Student: A phenylalanine on a loop of the target, a peptidylprolyl isomerase from Cyanophyceae, sits against a cluster of nanobody side chains. Residues are numbered sequentially along each chain, not by an antibody scheme.

The target is: MAASPPFIVINGQQQLSLAQAVRYLQAAGKLDEMIGEILRQFVLDQALGDRAAGQPTGAAVEAAIAHFRQQADLTDPLAFQTWLESQGLDAEALQTQTQRELQLRQLRDRLTEPHLSQYFIERKLDLDQVVLSRLAVGDRDLAEELYQQLLEGASFETLAQDYSQTGDRLFNGMLGLLSRGSLPDALRAAVDAATPGDVLPPLFIEQENLWCVFRLDRVLPATLDHPEVLETLRNELFDQWIMRQLDGLDIEVLVGE

The starting nanobody is: QVQLVESGGGLVQPGGSLRLSCAASGFTFSKYGMIWVRQAPGKGPEWIAYISDKGTELRDDSTKGRFTISRDNAKNTLYLQMTSLKPEDTALYYCARIADVEDVGDYRGPGTQVTVSS

A model of the two together, with the target as the first chain:
Amino acid sequence: MAASPPFIVINGQQQLSLAQAVRYLQAAGKLDEMIGEILRQFVLDQALGDRAAGQPTGAAVEAAIAHFRQQADLTDPLAFQTWLESQGLDAEALQTQTQRELQLRQLRDRLTEPHLSQYFIERKLDLDQVVLSRLAVGDRDLAEELYQQLLEGASFETLAQDYSQTGDRLFNGMLGLLSRGSLPDALRAAVDAATPGDVLPPLFIEQENLWCVFRLDRVLPATLDHPEVLETLRNELFDQWIMRQLDGLDIEVLVGE
Amino acid sequence: QVQLVESGGGLVQPGGSLRLSCAASGFTFSKYGMIWVRQAPGKGPEWIAYISDKGTELRDDSTKGRFTISRDNAKNTLYLQMTSLKPEDTALYYCARIADVEDVGDYRGPGTQVTVSS
Repeated sequence: MAASPPFIVINGQQQLSLAQAVRYLQAAGKLDEMIGEILRQFVLDQALGDRAAGQPTGAAVEAAIAHFRQQADLTDPLAFQTWLESQGLDAEALQTQTQRELQLRQLRDRLTEPHLSQYFIERKLDLDQVVLSRLAVGDRDLAEELYQQLLEGASFETLAQDYSQTGDRLFNGMLGLLSRGSLPDALRAAVDAATPGDVLPPLFIEQENLWCVFRLDRVLPATLDHPEVLETLRNELFDQWIMRQLDGLDIEVLVGE
Repeated sequence: QVQLVESGGGLVQPGGSLRLSCAASGFTFSKYGMIWVRQAPGKGPEWIAYISDKGTELRDDSTKGRFTISRDNAKNTLYLQMTSLKPEDTALYYCARIADVEDVGDYRGPGTQVTVSS
């Protein structure tokens, strides 16, 4: 057997082979992550070969590179050349890499399109967001009294500052954006029955051991018309498809010397 | 230990601009929503802008388009770009990490003073 070529050279003298590098990743508990990515890339290459995907035009590749350069602030030719060198790329390698990226995006879009509407319905609970505020106290009777004062027109912000036991009292009780699916069942049911501006009846939150009065500040329903939602769903479906391809493989990992 | 440190405040004339920074350490910055809050002398705190861990922004209507929140997760830094500053924007500005439902901690920085005066 020929000696393994060096993979890494340290201080110009010490050499690590690929096999030694893999054993270091194994010792660090990182090898499974690396193998996962290798197998993902293998599956993607097989899919591109099997599906006879159309070749993006040279113009489409050039446009994609131009768009990337603008987004990365690399429109200056010297900055772009410097960036290429820092990545270990030349112009031909970048074109090949970009072409593959476009092919994979086309494959993703084709594979996921028939499933988007149904998948969106399944994901909508988690994709829908709400903005909530809270007022948290240790005593049930106090929570019910403050709730009643709020129904009578008291300032939520003032009562949160004066009575709430959580740090968000300093920000008028604001909790920010929360996934509708992440809410405890009782809170989600109350939110679903309410309209923006409503103050909700007191709820006990076991994780904090506190009685909370929530206000529903905003509802942000997800839609497929939002590009970020669409991109997220396509990527999730594509990842599921990739995982199904991986599940069909018989894998044996052999770490040699 | 969670630590937030603001910088970039100072004296500026009406109509001027400032960019505030908030350097975060002691937690996984990219996993948390962040908020800018201001407090003028003798007044309660007023939140200005929020940004989620995924970059979604919420703004209070009172600053309507004059203040922009952003984050750089690679540098663990939160920003507030302020433009068209007015004397009523004079306040102590501080950043805070938004708690989730189970987090009762009070994680904010000491603040940076912004003074808008001719």

What surrounds that ring?

Tutor: It is target F171, and binder I35, V37 and A96 lie against it. Nearby, the binder's CDR2 loop covers the target strand carrying L177, while CDR3 reaches target R134 and E208. Every structure and effect here comes from a computed prediction of the interface, not from measurement. Each mutant is compared with the baseline, the best design so far.

Student: Binder Y50, in CDR2, rests on target M174, G176 and L177, and hydrogen bonds to the L177 backbone. Does Y50L loosen the binder's hold?

Tutor: No, the predicted hold is about the same, and the baseline keeps Y50. Leucine still meets M174 and L177 but loses G176 and the hydrogen bond, while binder L58 gains contact with target R218. Nonpolar packing may be enough here.

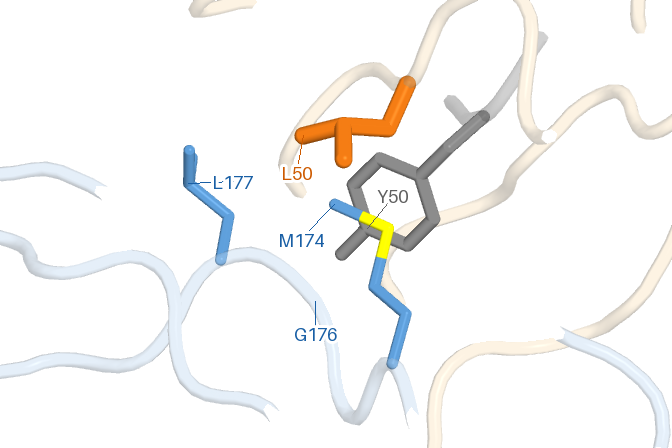
Y50L beside target M174, G176 and L177, with the old side chain gray, the new one orange and target residues blue. These views use one predicted model apiece and draw its polar contacts as dashes; the text counts only contacts that most of the models share.

Student: Binder D103, in CDR3, only grazes target R134 and E208. Which direction does binding move with D103E?

Tutor: Predicted binding stays essentially flat, so D103 remains. The glutamate makes a backbone hydrogen bond to R134, but it carries the same charge as aspartate, and its extra length apparently adds little.

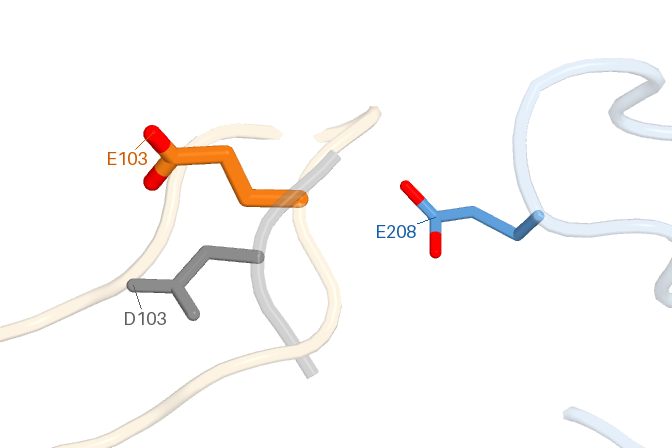
D103E beside target E208.

Student: Binder L58, in CDR2, lies against target V131 and L177. Might L58S be expected to bind more poorly?

Tutor: Yes, far poorer binding is expected, and leucine stays. The mutant cannot be placed reliably, so its contacts are unknown. A small, polar serine probably cannot cover those nonpolar strand residues as leucine does.

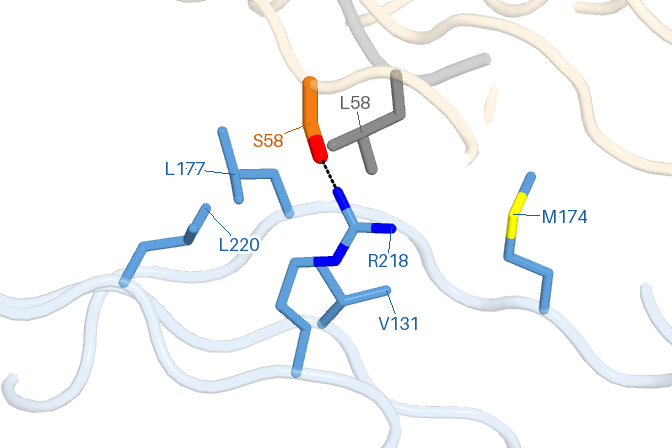
L58S with target V131, M174, L177, R218 and L220.

Student: Binder T56, also in CDR2, touches target L177. In what direction, if any, would T56L move binding?

Tutor: It stays about level in the prediction, and T56 is retained. Leucine touches L177 too, and binder D103 gains a backbone hydrogen bond to target E208. Either side chain seems adequate for the L177 contact.

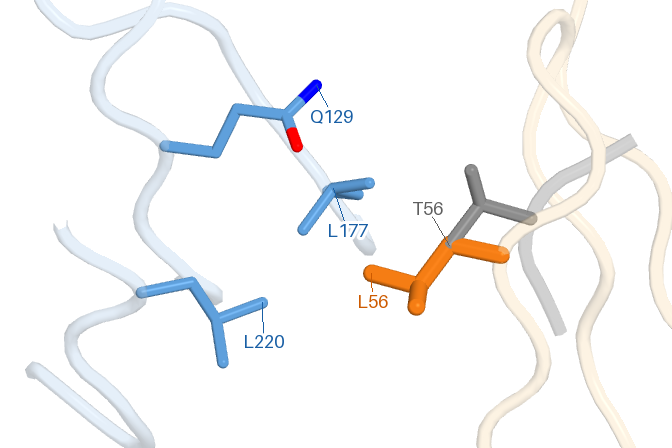
T56L with target Q129, L177 and L220.

Student: Return to binder L58, on target V131 and L177. Predict the direction in which L58Q shifts affinity.

Tutor: Downward; predicted affinity drops steeply, and the baseline stands. No trustworthy arrangement of the complex emerges. Glutamine is nearer to leucine in size than serine is, which suggests that its polar amide is a poor match for this greasy patch.

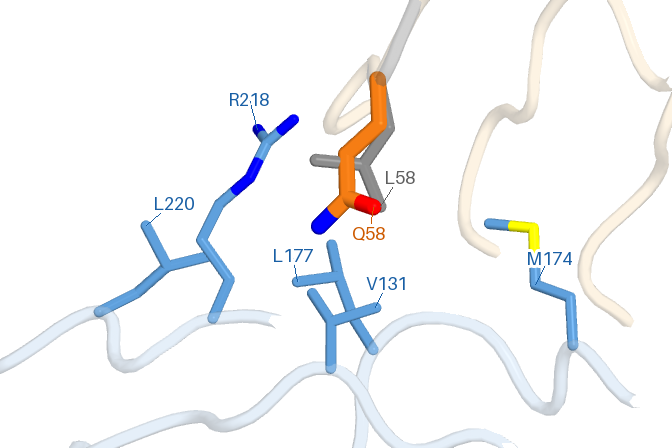
L58Q laid onto the earlier design's pose, with target V131, M174, L177, R218 and L220.

Student: Take L58E together with V101S. Binder L58 meets target V131 and L177, and binder V101, in CDR3, makes a backbone hydrogen bond to target R134. Does the pair sacrifice binding strength?

Tutor: Yes, a great deal of predicted strength is lost, and neither substitution is kept. The placement is too uncertain to give contacts. A charge against nonpolar residues is plausibly costly, but this mutant cannot separate that from the effect of V101S.

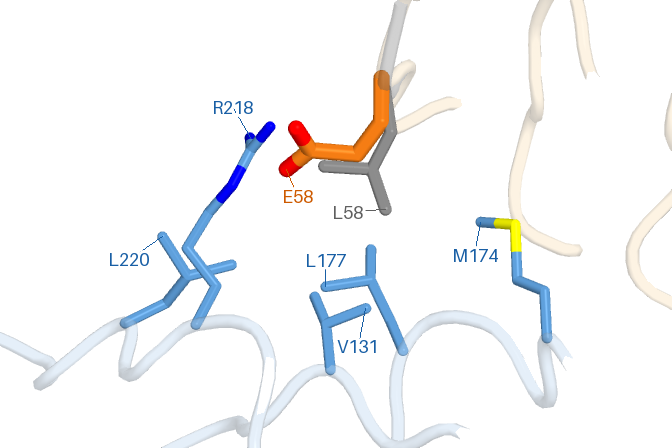
L58E laid onto the earlier design's pose, with target V131, M174, L177, R218 and L220.

Student: L58W puts a large aromatic ring where the binder's leucine meets target V131 and L177. Does that reduce the hold?

Tutor: Yes, the modelled hold is reduced, though less than with the polar replacements, and L58 stays. There is no dependable pose to inspect. My inference is that nonpolar character helps here, but tryptophan is too bulky to fit well.

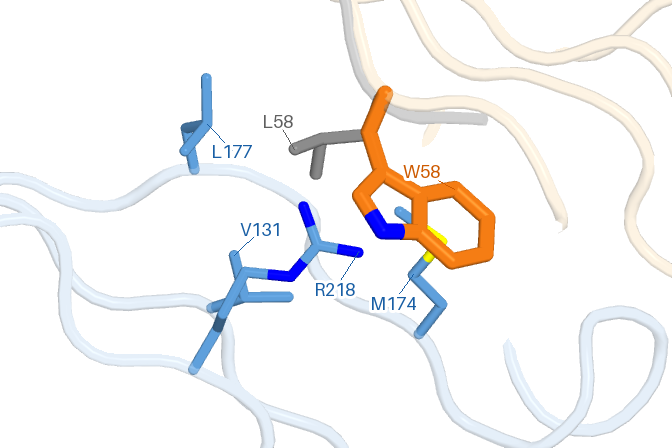
L58W laid onto the earlier design's pose, with target V131, M174, L177 and R218.

Student: Binder G105, in CDR3, just brushes target G167. Which way does binding move with G105Y?

Tutor: Downward, by the prediction, so glycine remains. Where the tyrosine would sit is unresolved. There may be too little room for a ring beside the target helix, or the loop may need glycine's backbone freedom.

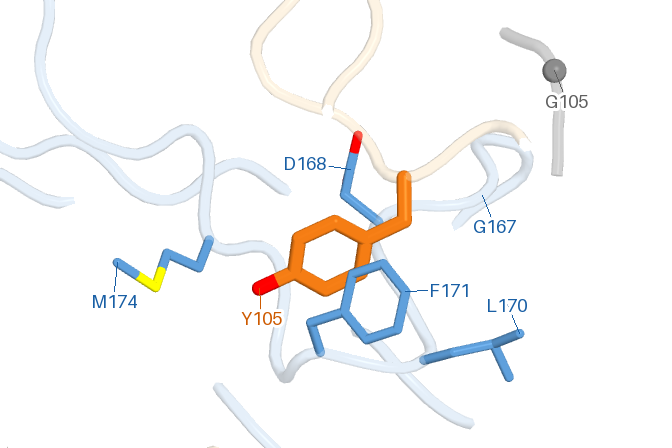
G105Y laid onto the earlier design's pose, with target G167, D168, L170, F171 and M174.

Student: Might L58F, again replacing the binder leucine on target V131 and L177, be expected to bind more poorly?

Tutor: Yes, poorer binding is expected, and the baseline is unchanged. This complex is also too uncertain to read. Both aromatics cost less than serine or glutamine, so the patch seems to favor a nonpolar side chain, ideally with leucine's size and branched shape.

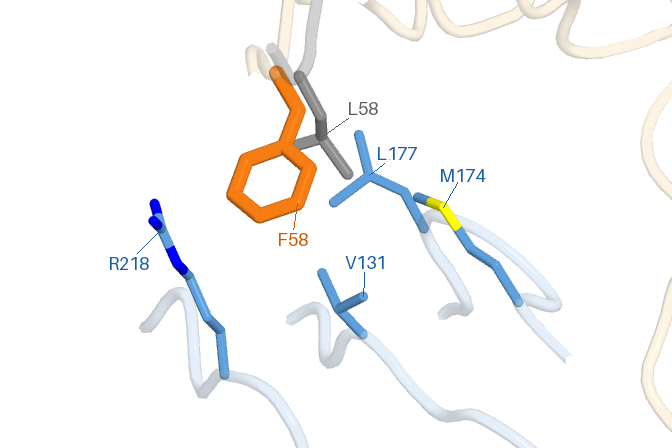
L58F with target V131, M174, L177 and R218.

Student: Binder E102, in CDR3, makes only glancing contact with target Q207 and E208. In what direction, if any, would E102Y move binding?

Tutor: Upward in the prediction, and this mutant becomes the baseline. The tyrosine settles against target P184, I205 and Q207. Its ring probably covers nonpolar surface that glutamate leaves unused, and removing a negative charge near E208 may also help.

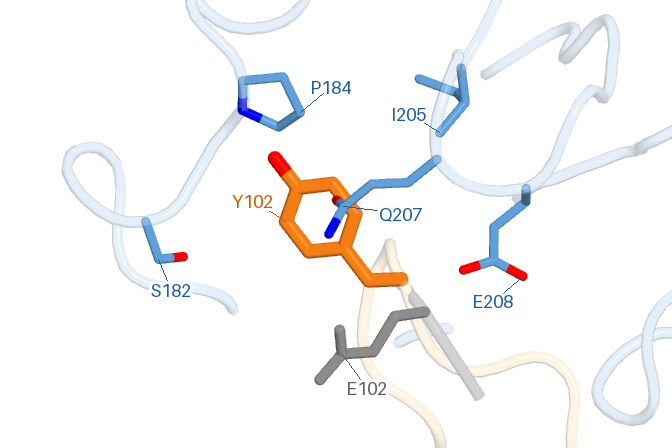
E102Y with target S182, P184, I205, Q207 and E208.

Student: Binder D106, further along CDR3, scarcely reaches target G167 and L170. Predict how D106E shifts affinity.

Tutor: Upward; computed affinity rises, and D106E joins E102Y in the baseline. Glutamate now makes fuller contact with G167 and L170. The charge is unchanged, so the likely benefit is the extra methylene, which lets the side chain reach the helix.

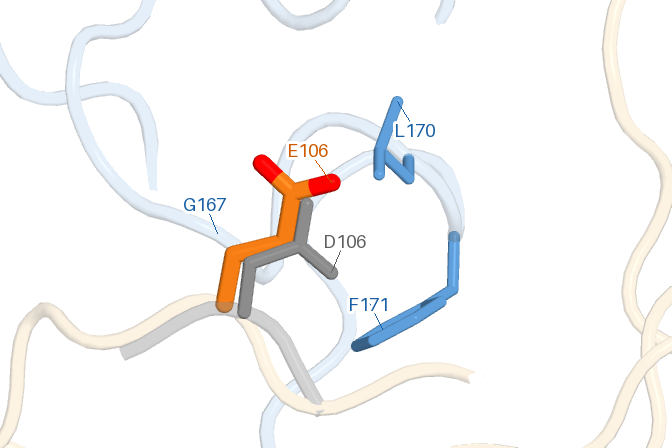
D106E with target G167, L170 and F171.

Student: Binder A96, at the base of CDR3, touches target F171. Does A96W sacrifice binding strength?

Tutor: Yes, predicted strength falls sharply, so alanine stays. Tryptophan still touches F171, but binder framework residue P45 loses the contact it has with target Q161 in the baseline. The added bulk probably crowds the space around F171 and nudges the framework away.

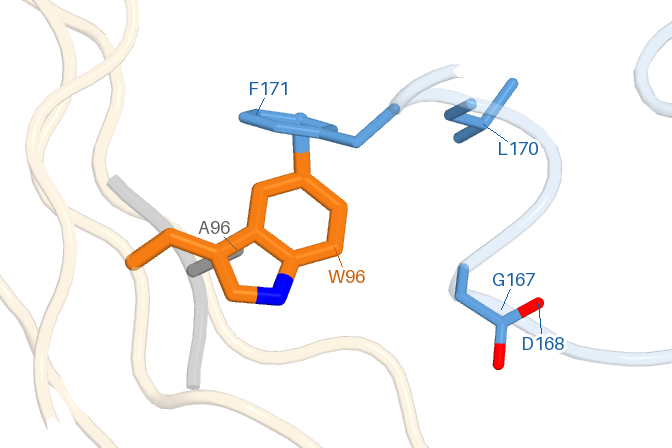
A96W with target G167, D168, L170 and F171.

Student: In the baseline's CDR3, I98 lies against target F171 and L175, while A99 skims target R134, D168 and L175. Do I98V and A99G together reduce the hold?

Tutor: No, the predicted hold becomes firmer, and both enter the baseline. Valine keeps F171 and L175, and glycine only skims L175. These contacts do not explain the gain. Smaller residues might let the loop settle more easily, but neither substitution can be credited alone.

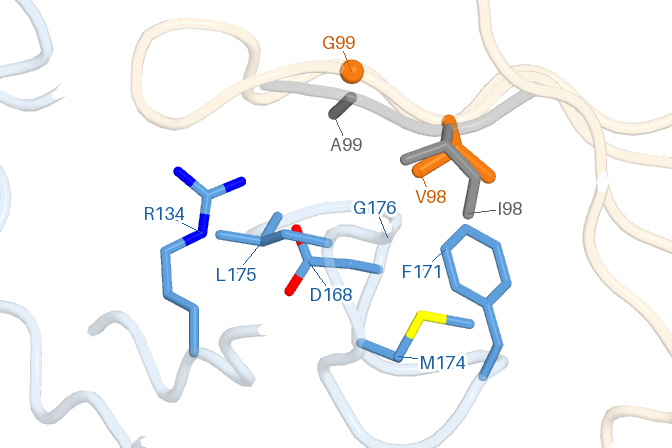
I98V and A99G with target R134, D168, F171, M174, L175 and G176.

Student: Binder V101 now nestles against target P184, L187 and F214, besides making its backbone hydrogen bond to R134. Which direction does binding move with V101Q?

Tutor: Far downward, according to the prediction, and V101 is retained. Glutamine loses those contacts and the hydrogen bond, and merely grazes target L178. A longer, polar side chain probably cannot occupy the nonpolar hollow that suits valine.

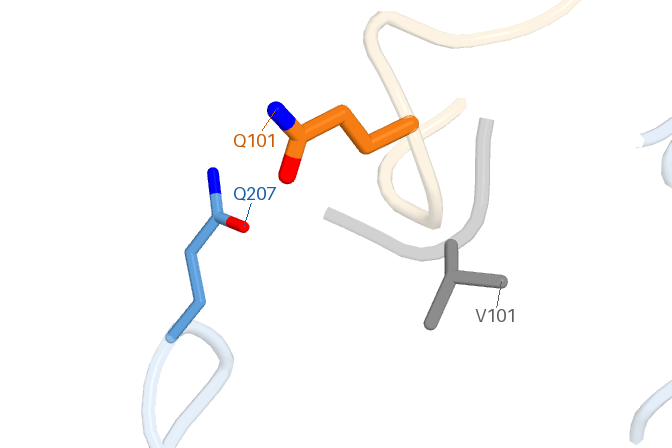
V101Q near target Q207, with the old binder laid onto the new pose.

Student: Binder Y102 rests on target P184, I205 and Q207. Might Y102D be expected to bind more poorly?

Tutor: Yes, weaker binding is expected, so tyrosine stays. Aspartate keeps only Q207 and brings its negative charge close to target E208, while binder V101 loses target F214. Lost packing and charge repulsion are the likely causes, consistent with glutamate also doing worse than tyrosine here.

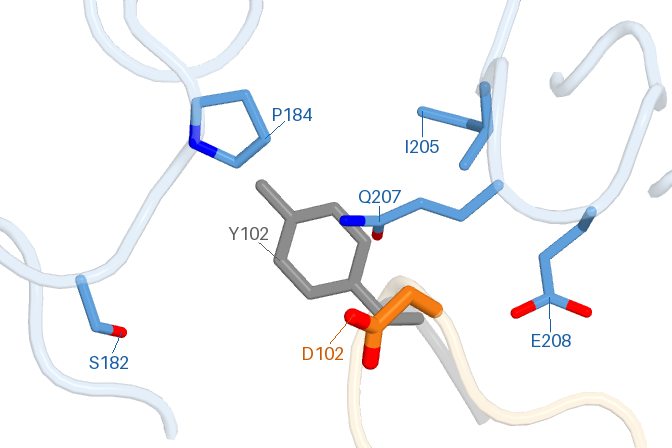
Y102D with target S182, P184, I205, Q207 and E208.

Student: Which design is best overall?

Tutor: The one carrying I98V, A99G, E102Y and D106E. It is predicted to bind far better than the start, with moderate confidence in its modelled interface.

Its sequence is: QVQLVESGGGLVQPGGSLRLSCAASGFTFSKYGMIWVRQAPGKGPEWIAYISDKGTELRDDSTKGRFTISRDNAKNTLYLQMTSLKPEDTALYYCARVGDVYDVGEYRGPGTQVTVSS

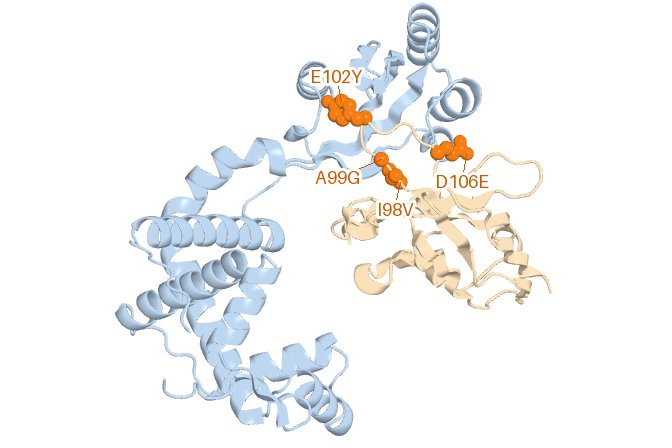
The whole final complex, with the target pale blue, the binder pale orange and the side chains that differ from the start as orange spheres.

Student: What does this target want from a binder?

Tutor: The predictions favor nonpolar side chains sized to fit. Target F171 is surrounded by binder I35, V37, W47, A96 and V98, with alanine much preferred to tryptophan at 96. Leucine at binder 58 suits target V131 and L177, and valine at 101 suits target P184, L187 and F214.

Around those anchors, they favor tyrosine at binder 102 against target P184 and I205, glutamate at 106 to reach target G167 and L170, and the small pair V98 and G99. Binder positions 50 and 56 tolerate leucine, and 103 tolerates glutamate, without clear gain.

They disfavor polar or aromatic replacements at binder 58, glutamine at 101, large rings at 96 or 105, and a negative charge at 102 beside target E208.